Point mutations in a nanobody designed against a UPF0235 protein

The target was the UPF0235 protein SAMN05444272_3700, with the sequence: MSGAAKPWRLSGDDILIDVRLTPKAAKDGVDGLEILSDGRPVLKARVRAVPEKGAANKALTQLMAKTLGLPKSAVALDSGSTSRLKTLRIANPDADTQAQLDALCAEPSS

Its binding site, made up of helices and loops, faced a 114-residue nanobody (VHH) with the starting sequence: QVQLVESGGGLVQAGGSLRLSCAASGSISDIYRAGWYRQAPGKQRELVAAIYFNDRIAYADSVKGRFTLSRDNAKNTVYLQMNSLKPEDTAVYYCNVVSDESYWGQGTQVTVSS

Predicted starting complex, target first:
Amino acid sequence: MSGAAKPWRLSGDDILIDVRLTPKAAKDGVDGLEILSDGRPVLKARVRAVPEKGAANKALTQLMAKTLGLPKSAVALDSGSTSRLKTLRIANPDADTQAQLDALCAEPSS
Amino acid sequence: QVQLVESGGGLVQAGGSLRLSCAASGSISDIYRAGWYRQAPGKQRELVAAIYFNDRIAYADSVKGRFTLSRDNAKNTVYLQMNSLKPEDTAVYYCNVVSDESYWGQGTQVTVSS
């Protein structure tokens, strides 16, 4: 039985990833797994971009693409455009994308 | 347009070494991932090694401890040092660079004779 909480799941051929975003941070980065107070697992992410006019959302999708080594077009916002809790969609993931997501969840926050 | 230029392939005896190079010609901003895939006849293309923007490196289990990926950011070049080569490493090796888009080299043949 799998017992590990995962912030990502399959959606057809795509992957959905739940993220908590902190804008106006000192550095861009994906900071590992967090379990929210309501029990939901998310990946923590920080972006330098300000939280206005979609700038933080664009920075987040670019950060995730960069972190997973995917083209920018592979990552899009699925939901949460005005919320710090967001869902990203990975189109056309490859065979190692899931392993990379699992590695991000297993790493300590930096 | 961006062109990836591969070099360093060839024929080598088992136990030998080769060093592959992949240089990007043209302008690529913000490289997210760079590395090597390989494809042997009748097999699917598989990841060999990739280096990410934060210097994290992933290796296929079959090459860990024998292959070393490195990069020279000033030259926009990635290198694959292949040591202790085995006949099963025989394949066409393809350079792959990911930024805004995914770019592929034409491939370089590596043949390891027993």
């Amino acid at each position: 039985m799998s017992g590990a909480a995962k912030p990502w799941r399959l959606s057809g051929d795509d992957i959905l990833i739940d993220v908590r975003l902190t804008p106006k941070a000192a550095k861009d980065g994906v900071d590992g797994l967090e379990i929210l107070s309501d029990g939901r697992p998310v990946l923590k992410a920080r972006v330098r971009a300000v939280p206005e006019k979609g700038a933080a959302n664009k920075a987040l999708t670019q950060l995730m693409a960069k972190t997973l080594g995917l083209p920018k077009s592979a990552v899009a916002l699925d939901s949460g455009s005005t919320s710090r809790l967001k869902t990203l969609r990975i189109a056309n993931p490859d065979a190692d994308t899931q392993a990379q997501l699992d590695a991000l969840c297993a790493e300590p926050s930096s | 347009q961006v062109q990836l230029v591969e070099s360093g392939g060839g024929l080598v005896q088992a136990g030998g070494s080769l060093r592959l190079s992949c240089a990007a010609s043209g302008s690529i901003s913000d490289i997210y991932r760079a590395g090597w895939y390989r494809q042997a006849p009748g097999k699917q293309r598989e990841l060999v090694a990739a280096i990410y923007f934060n210097d994290r490196i992933a290796y296929a289990d079959s090459v860990k401890g024998r292959f070393t990926l490195s990069r020279d950011n000033a030259k926009n070049t990635v290198y694959l040092q292949m040591n202790s080569l085995k006949p099963e490493d025989t394949a066409v090796y393809y350079c792959n660079v990911v930024s805004d888009e995914s770019y592929w080299g034409q491939g370089t043949q590596v043949t390891v004779s027993s």

Residues are numbered sequentially along each chain, not by an antibody scheme. The target site comprised Gln62, Ala65 to Leu68, Lys72, Ser73 and Gln100 in helices, and Gly69 to Pro71 and Asp94 to Asp96 in loops. Nothing here was measured; all structures and effects on binding were predicted. Each design added one mutation to the baseline, the best binder up to that point.

For valine in place of Ile31 in the binder's CDR1, the prediction was that binding went up. Neither side chain kept a steady contact with the target, so the contacts did not explain the gain. Val31 was carried into the baseline.

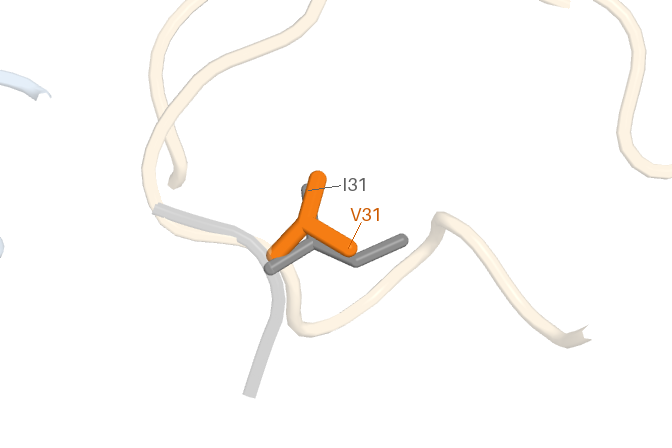
Valine in place of binder Ile31, with the old side chain gray and the new one orange; target residues, blue in close-ups, are too distant to appear here. The close-ups each come from a single predicted structure, whose polar contacts are dashed; the text goes by what most predictions agree on, which may be fewer bonds.

With aspartate in place of Glu101 in CDR3, the complex was predicted to form about as readily. Both acidic side chains only grazed target Pro71, so shortening by one methylene presumably changed little at the interface. Glu101 was retained.

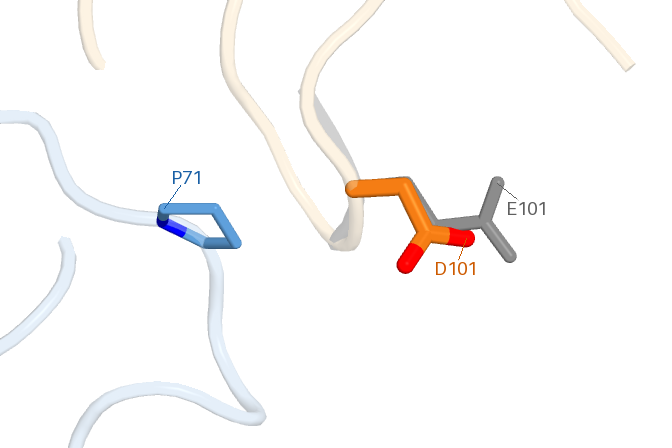
Aspartate in place of binder Glu101, beside target Pro71.

As for isoleucine in place of Val98 in CDR3, this design was modelled to bind much like the baseline. Both β-branched side chains rested against target Gly69, Leu70 and Pro71, suggesting that this loop accepted an extra carbon without rewarding it. Val98 stayed.

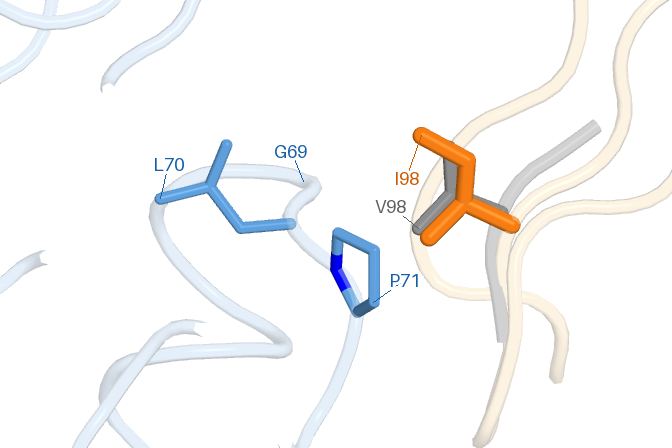
Isoleucine in place of binder Val98, with target Gly69, Leu70 and Pro71.

Predicted binding with glutamate in place of Tyr52 in CDR2 deteriorated sharply. The tyrosine had lain against target Gly69 and Gln100 and hydrogen-bonded to the latter, whereas the variant could not be placed reliably on the target. Repulsion from nearby target Asp96 was one possible cause. The mutation was discarded.

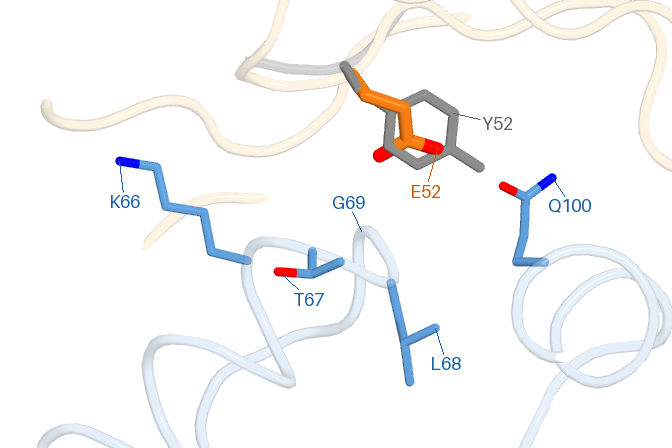
Glutamate in place of binder Tyr52, laid onto the earlier design's pose, with target Lys66 to Gly69 and Gln100.

Carrying arginine in place of Tyr52, the nanobody was expected to be a far weaker binder than the baseline. Arginine formed a salt bridge with target Asp96 and still touched target Gln100, though without the hydrogen bond. Binder Tyr32 gained contact with target Lys72, but framework Tyr37 lost its hydrogen bond to target Asp94, and framework Leu47 left target Asp96. The new ion pair apparently did not repay these losses, and Tyr52 was kept.

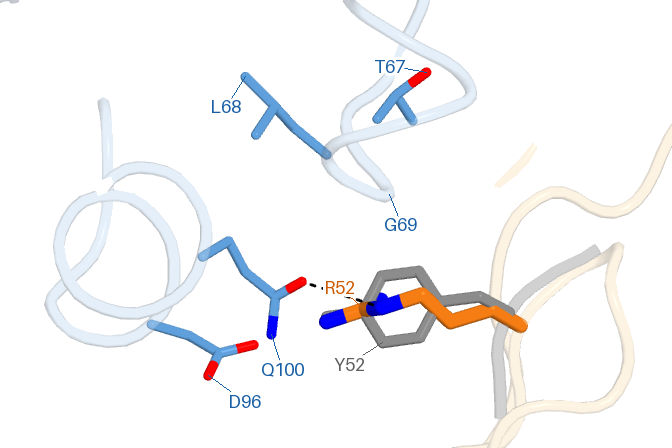
Arginine in place of binder Tyr52, with target Thr67 to Gly69, Asp96 and Gln100.

Taken on its own, serine in place of Tyr32 in CDR1 was predicted to disfavor binding. The ring had covered target Ala65 and Lys66; serine met target Lys66 and Gly69 and hydrogen-bonded to the Leu70 backbone. Binder Tyr52 and Phe53 gained contacts with target Leu68 and Thr67, respectively. Perhaps outweighing this, binder Tyr37 lost its hydrogen bond to target Asp94, and binder Asp100 its backbone-to-backbone bond with target Lys72. The baseline stood.

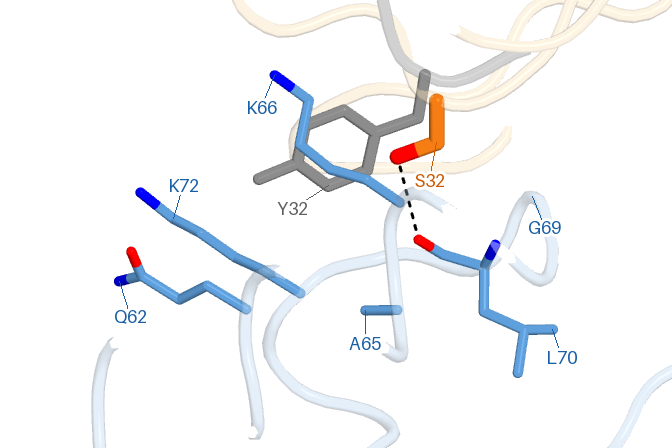
Serine in place of binder Tyr32, with target residues including Ala65, Lys66, Gly69 and Leu70.

For valine in place of Tyr52, computed binding was down by a wide margin. No dependable arrangement of the complex emerged, so it was unclear what became of the tyrosine's contacts with target Gly69 and Gln100. A valine side chain cannot hydrogen-bond to that glutamine, which may have contributed. The design was set aside.

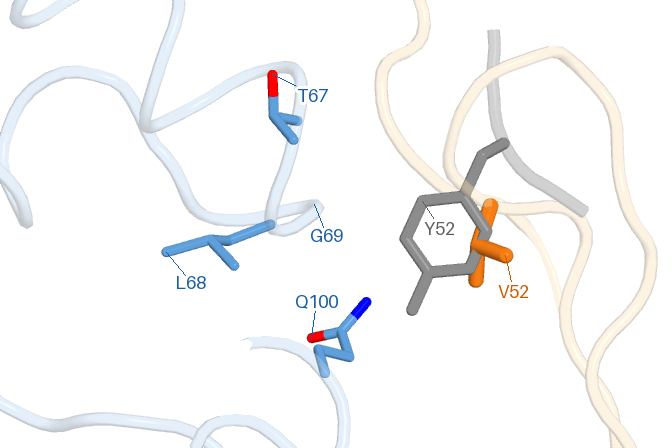
Valine in place of binder Tyr52, with target Thr67 to Gly69 and Gln100.

Upon introduction of aspartate in place of Asn54 in CDR2, the complex was predicted to form more readily. Neither residue held a lasting target contact, but nearby binder Arg56 gained a hydrogen bond to the backbone of target Thr67. The new negative charge may have helped orient that arginine. Asp54 joined Val31 in the baseline.

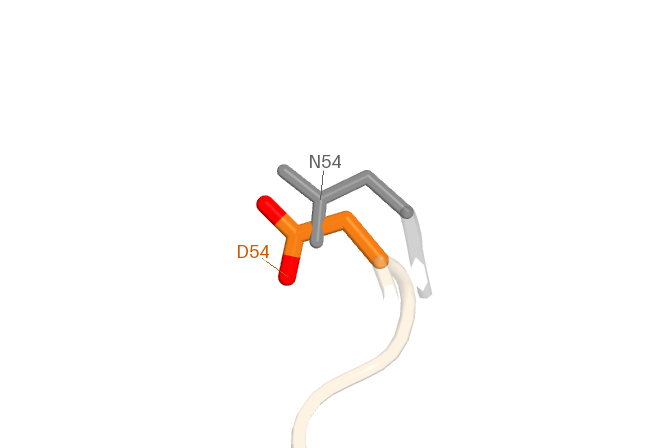
Aspartate in place of binder Asn54, with no target residue near enough to be drawn.

Regarding leucine in place of Phe53 in CDR2, the nanobody was modelled to bind more loosely. The phenyl ring had leaned on target Lys66, whereas leucine made no persistent contact, although binder Tyr32 now reached target Gly69. A flat ring probably suited the lysine's hydrocarbon stem better. Phe53 was retained.

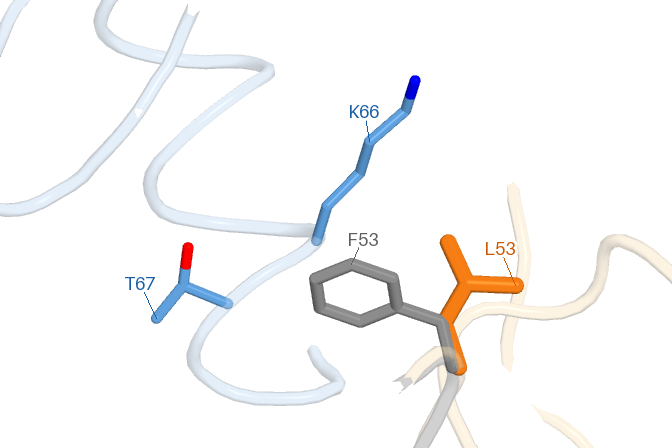
Leucine in place of binder Phe53, with target Lys66 and Thr67.

Computed binding with methionine in place of Tyr32 deteriorated greatly. Methionine kept contact with target Lys66 but exchanged Ala65 for Lys72, and the hydrogen bonds from binder Tyr37 to target Asp94 and from binder Asp100 to target Lys72 were again lost. A flexible hydrophobic chain seemed a poor substitute for the ring, and it was not adopted.

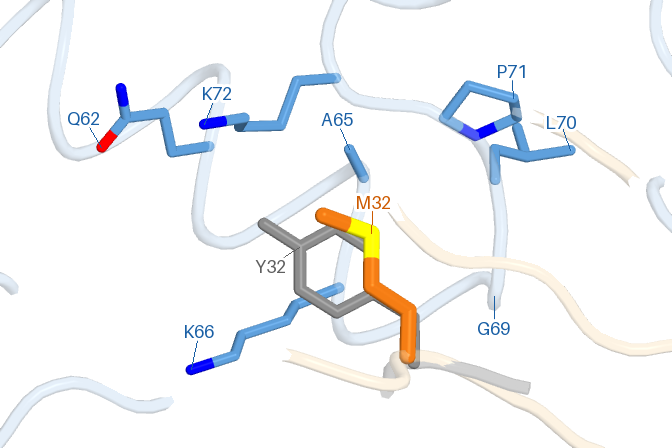
Methionine in place of binder Tyr32, with target residues including Ala65, Lys66 and Lys72.

Carrying aspartate in place of Tyr32, the design was expected to be a weaker binder than the baseline. Aspartate still lay against target Lys66 and formed salt bridges with both Lys66 and Lys72, but no longer touched Ala65. Charge pairing with lysines, for which water competes, appeared to be worth less than the ring's packing. Tyr32 remained.

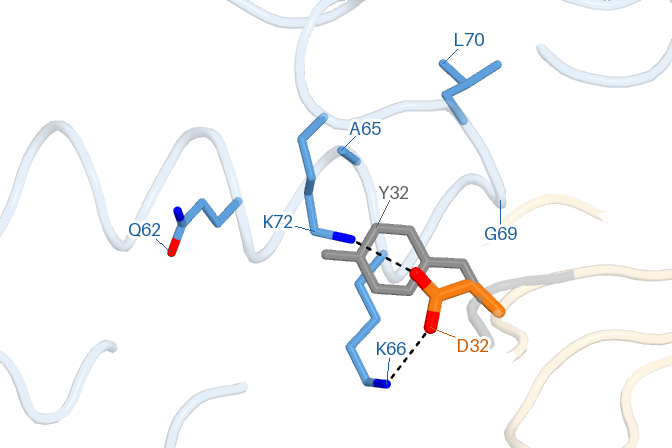
Aspartate in place of binder Tyr32, with target residues including Ala65, Lys66 and Lys72.

By itself, glutamine in place of Tyr32 strongly disfavored binding in the prediction. Like serine, it traded target Ala65 for Gly69, kept Lys66 and hydrogen-bonded to the Leu70 backbone. Binder Tyr37 and Asp100 lost their hydrogen bonds to the target, and binder Val98 parted from target Gly69, suggesting a disturbance across the interface. The baseline was unchanged.

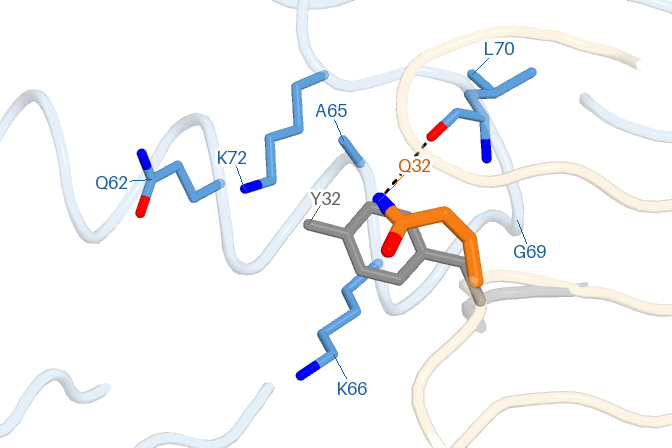
Glutamine in place of binder Tyr32, with target residues including Ala65, Lys66, Gly69 and Leu70.

For glycine in place of Arg33 in CDR1, predicted binding was steeply down. Arginine had rested on target Gly69 and formed salt bridges with target Asp94 and Asp96. The variant had no well-defined binding position, plausibly because glycine offers no side chain to pair with this acidic loop. Arg33 was kept.

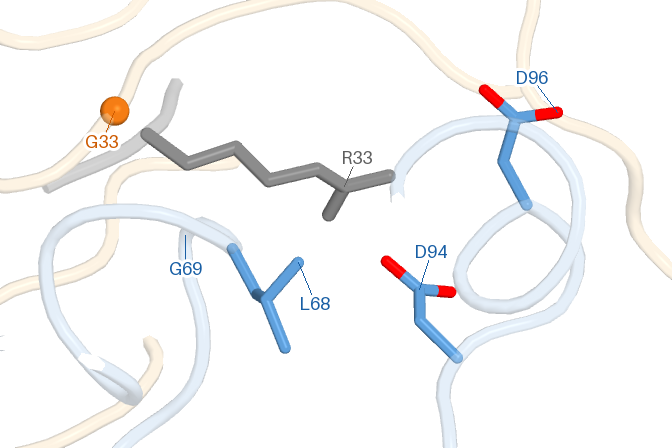
Glycine in place of binder Arg33, with target Leu68, Gly69, Asp94 and Asp96.

With tyrosine in place of Val98, the complex was predicted to form far less readily. Valine had fitted against target Gly69, Leu70 and Pro71, while the variant's placement was uncertain. Since isoleucine had been tolerated, the aromatic ring may simply have been too bulky. The mutation was dropped.

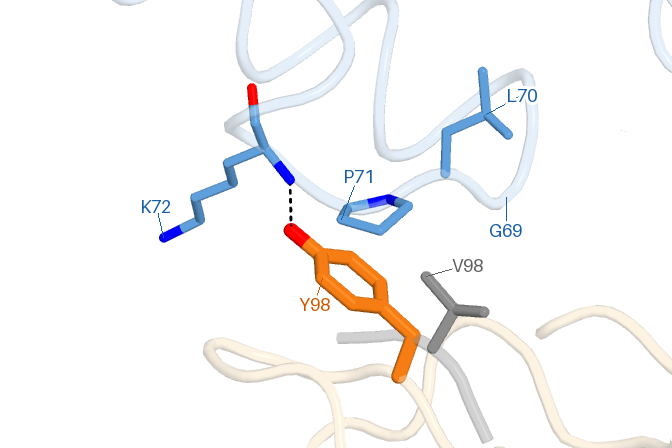
Tyrosine in place of binder Val98, with target Gly69 to Lys72.

As for threonine in place of Tyr52, this design was modelled to bind more loosely. In the current baseline, tyrosine contacted target Leu68, Gly69 and Gln100 and hydrogen-bonded to target Asp96. Threonine merely brushed target Thr67 and Gln100, its hydroxyl probably falling short of a partner. It was not carried forward.

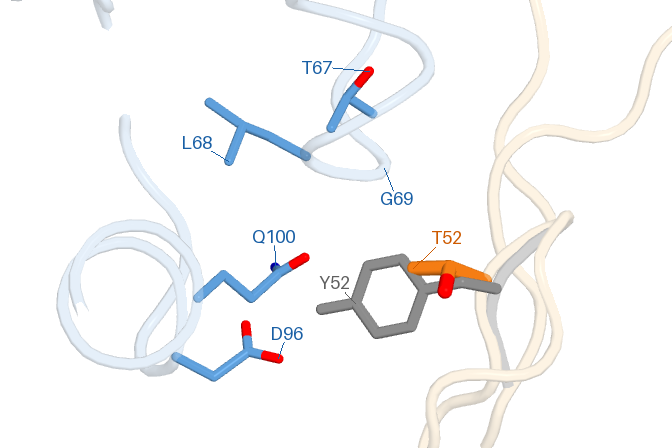
Threonine in place of binder Tyr52, with target Thr67 to Gly69, Asp96 and Gln100.

Predicted binding with threonine in place of Arg56 in CDR2 deteriorated severely. Arginine had hydrogen-bonded to the backbone of target Thr67 and to target Gln100. Threonine kept no stable contact, presumably because it was too short to span the gap. Arg56 stayed.

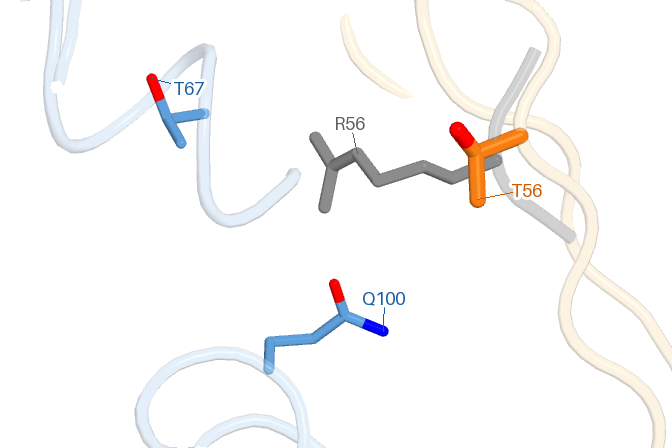
Threonine in place of binder Arg56, with target Thr67 and Gln100.

Carrying asparagine in place of Tyr52, the nanobody was expected to be a stronger binder than the baseline. The ring's packing and its bond to target Asp96 gave way to a hydrogen bond with target Gln100. Binder Tyr37 settled against target Asp94 and binder Ser102 against target Pro71, while binder Val98 left target Gly69. The compact, neutral amide may have satisfied the glutamine while letting other regions sit closer. Asn52 was adopted.

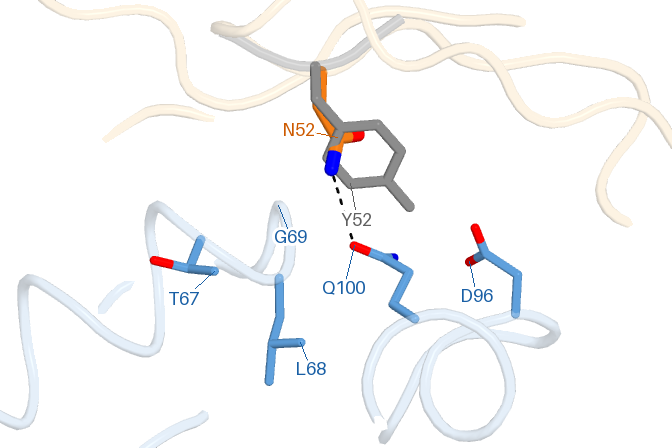
Asparagine in place of binder Tyr52, with target Thr67 to Gly69, Asp96 and Gln100.

The best design overall combined Val31, Asn52 and Asp54. It was predicted to bind far better than the starting nanobody, and its interface was modelled with confidence. Its sequence was: QVQLVESGGGLVQAGGSLRLSCAASGSISDVYRAGWYRQAPGKQRELVAAINFDDRIAYADSVKGRFTLSRDNAKNTVYLQMNSLKPEDTAVYYCNVVSDESYWGQGTQVTVSS

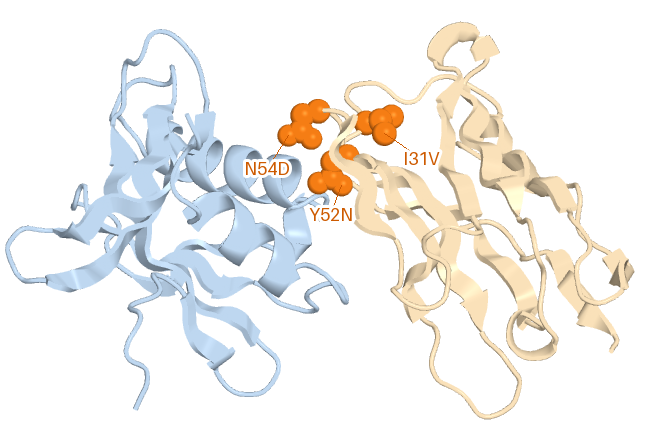
The whole final complex, with the target pale blue, the binder pale orange and the side chains that differ from the start as orange spheres.

Against this target, the predictions favored aromatic rings on the helix around Lys66, supplied by binder Tyr32 and Phe53. They also favored two binder arginines: Arg33 to pair with target Asp94 and Asp96, and Arg56 to reach the target's Thr67 backbone and Gln100. Binder position 98 suited valine or isoleucine against target Leu70 and Pro71. At binder position 52, a neutral side chain able to reach a hydrogen-bond partner did best, with asparagine ahead of tyrosine. Binder Val31 and Asp54 helped without steady target contacts of their own.

The predictions argued against replacing either ring or shortening either arginine, against a bulky ring at binder position 98, and against charged or β-branched residues at position 52. They also favored preserving the hydrogen bonds from binder Tyr37 to target Asp94 and from binder Asp100 to target Lys72: every design that lost either fared worse, even when the mutated residue made a new salt bridge or hydrogen bond.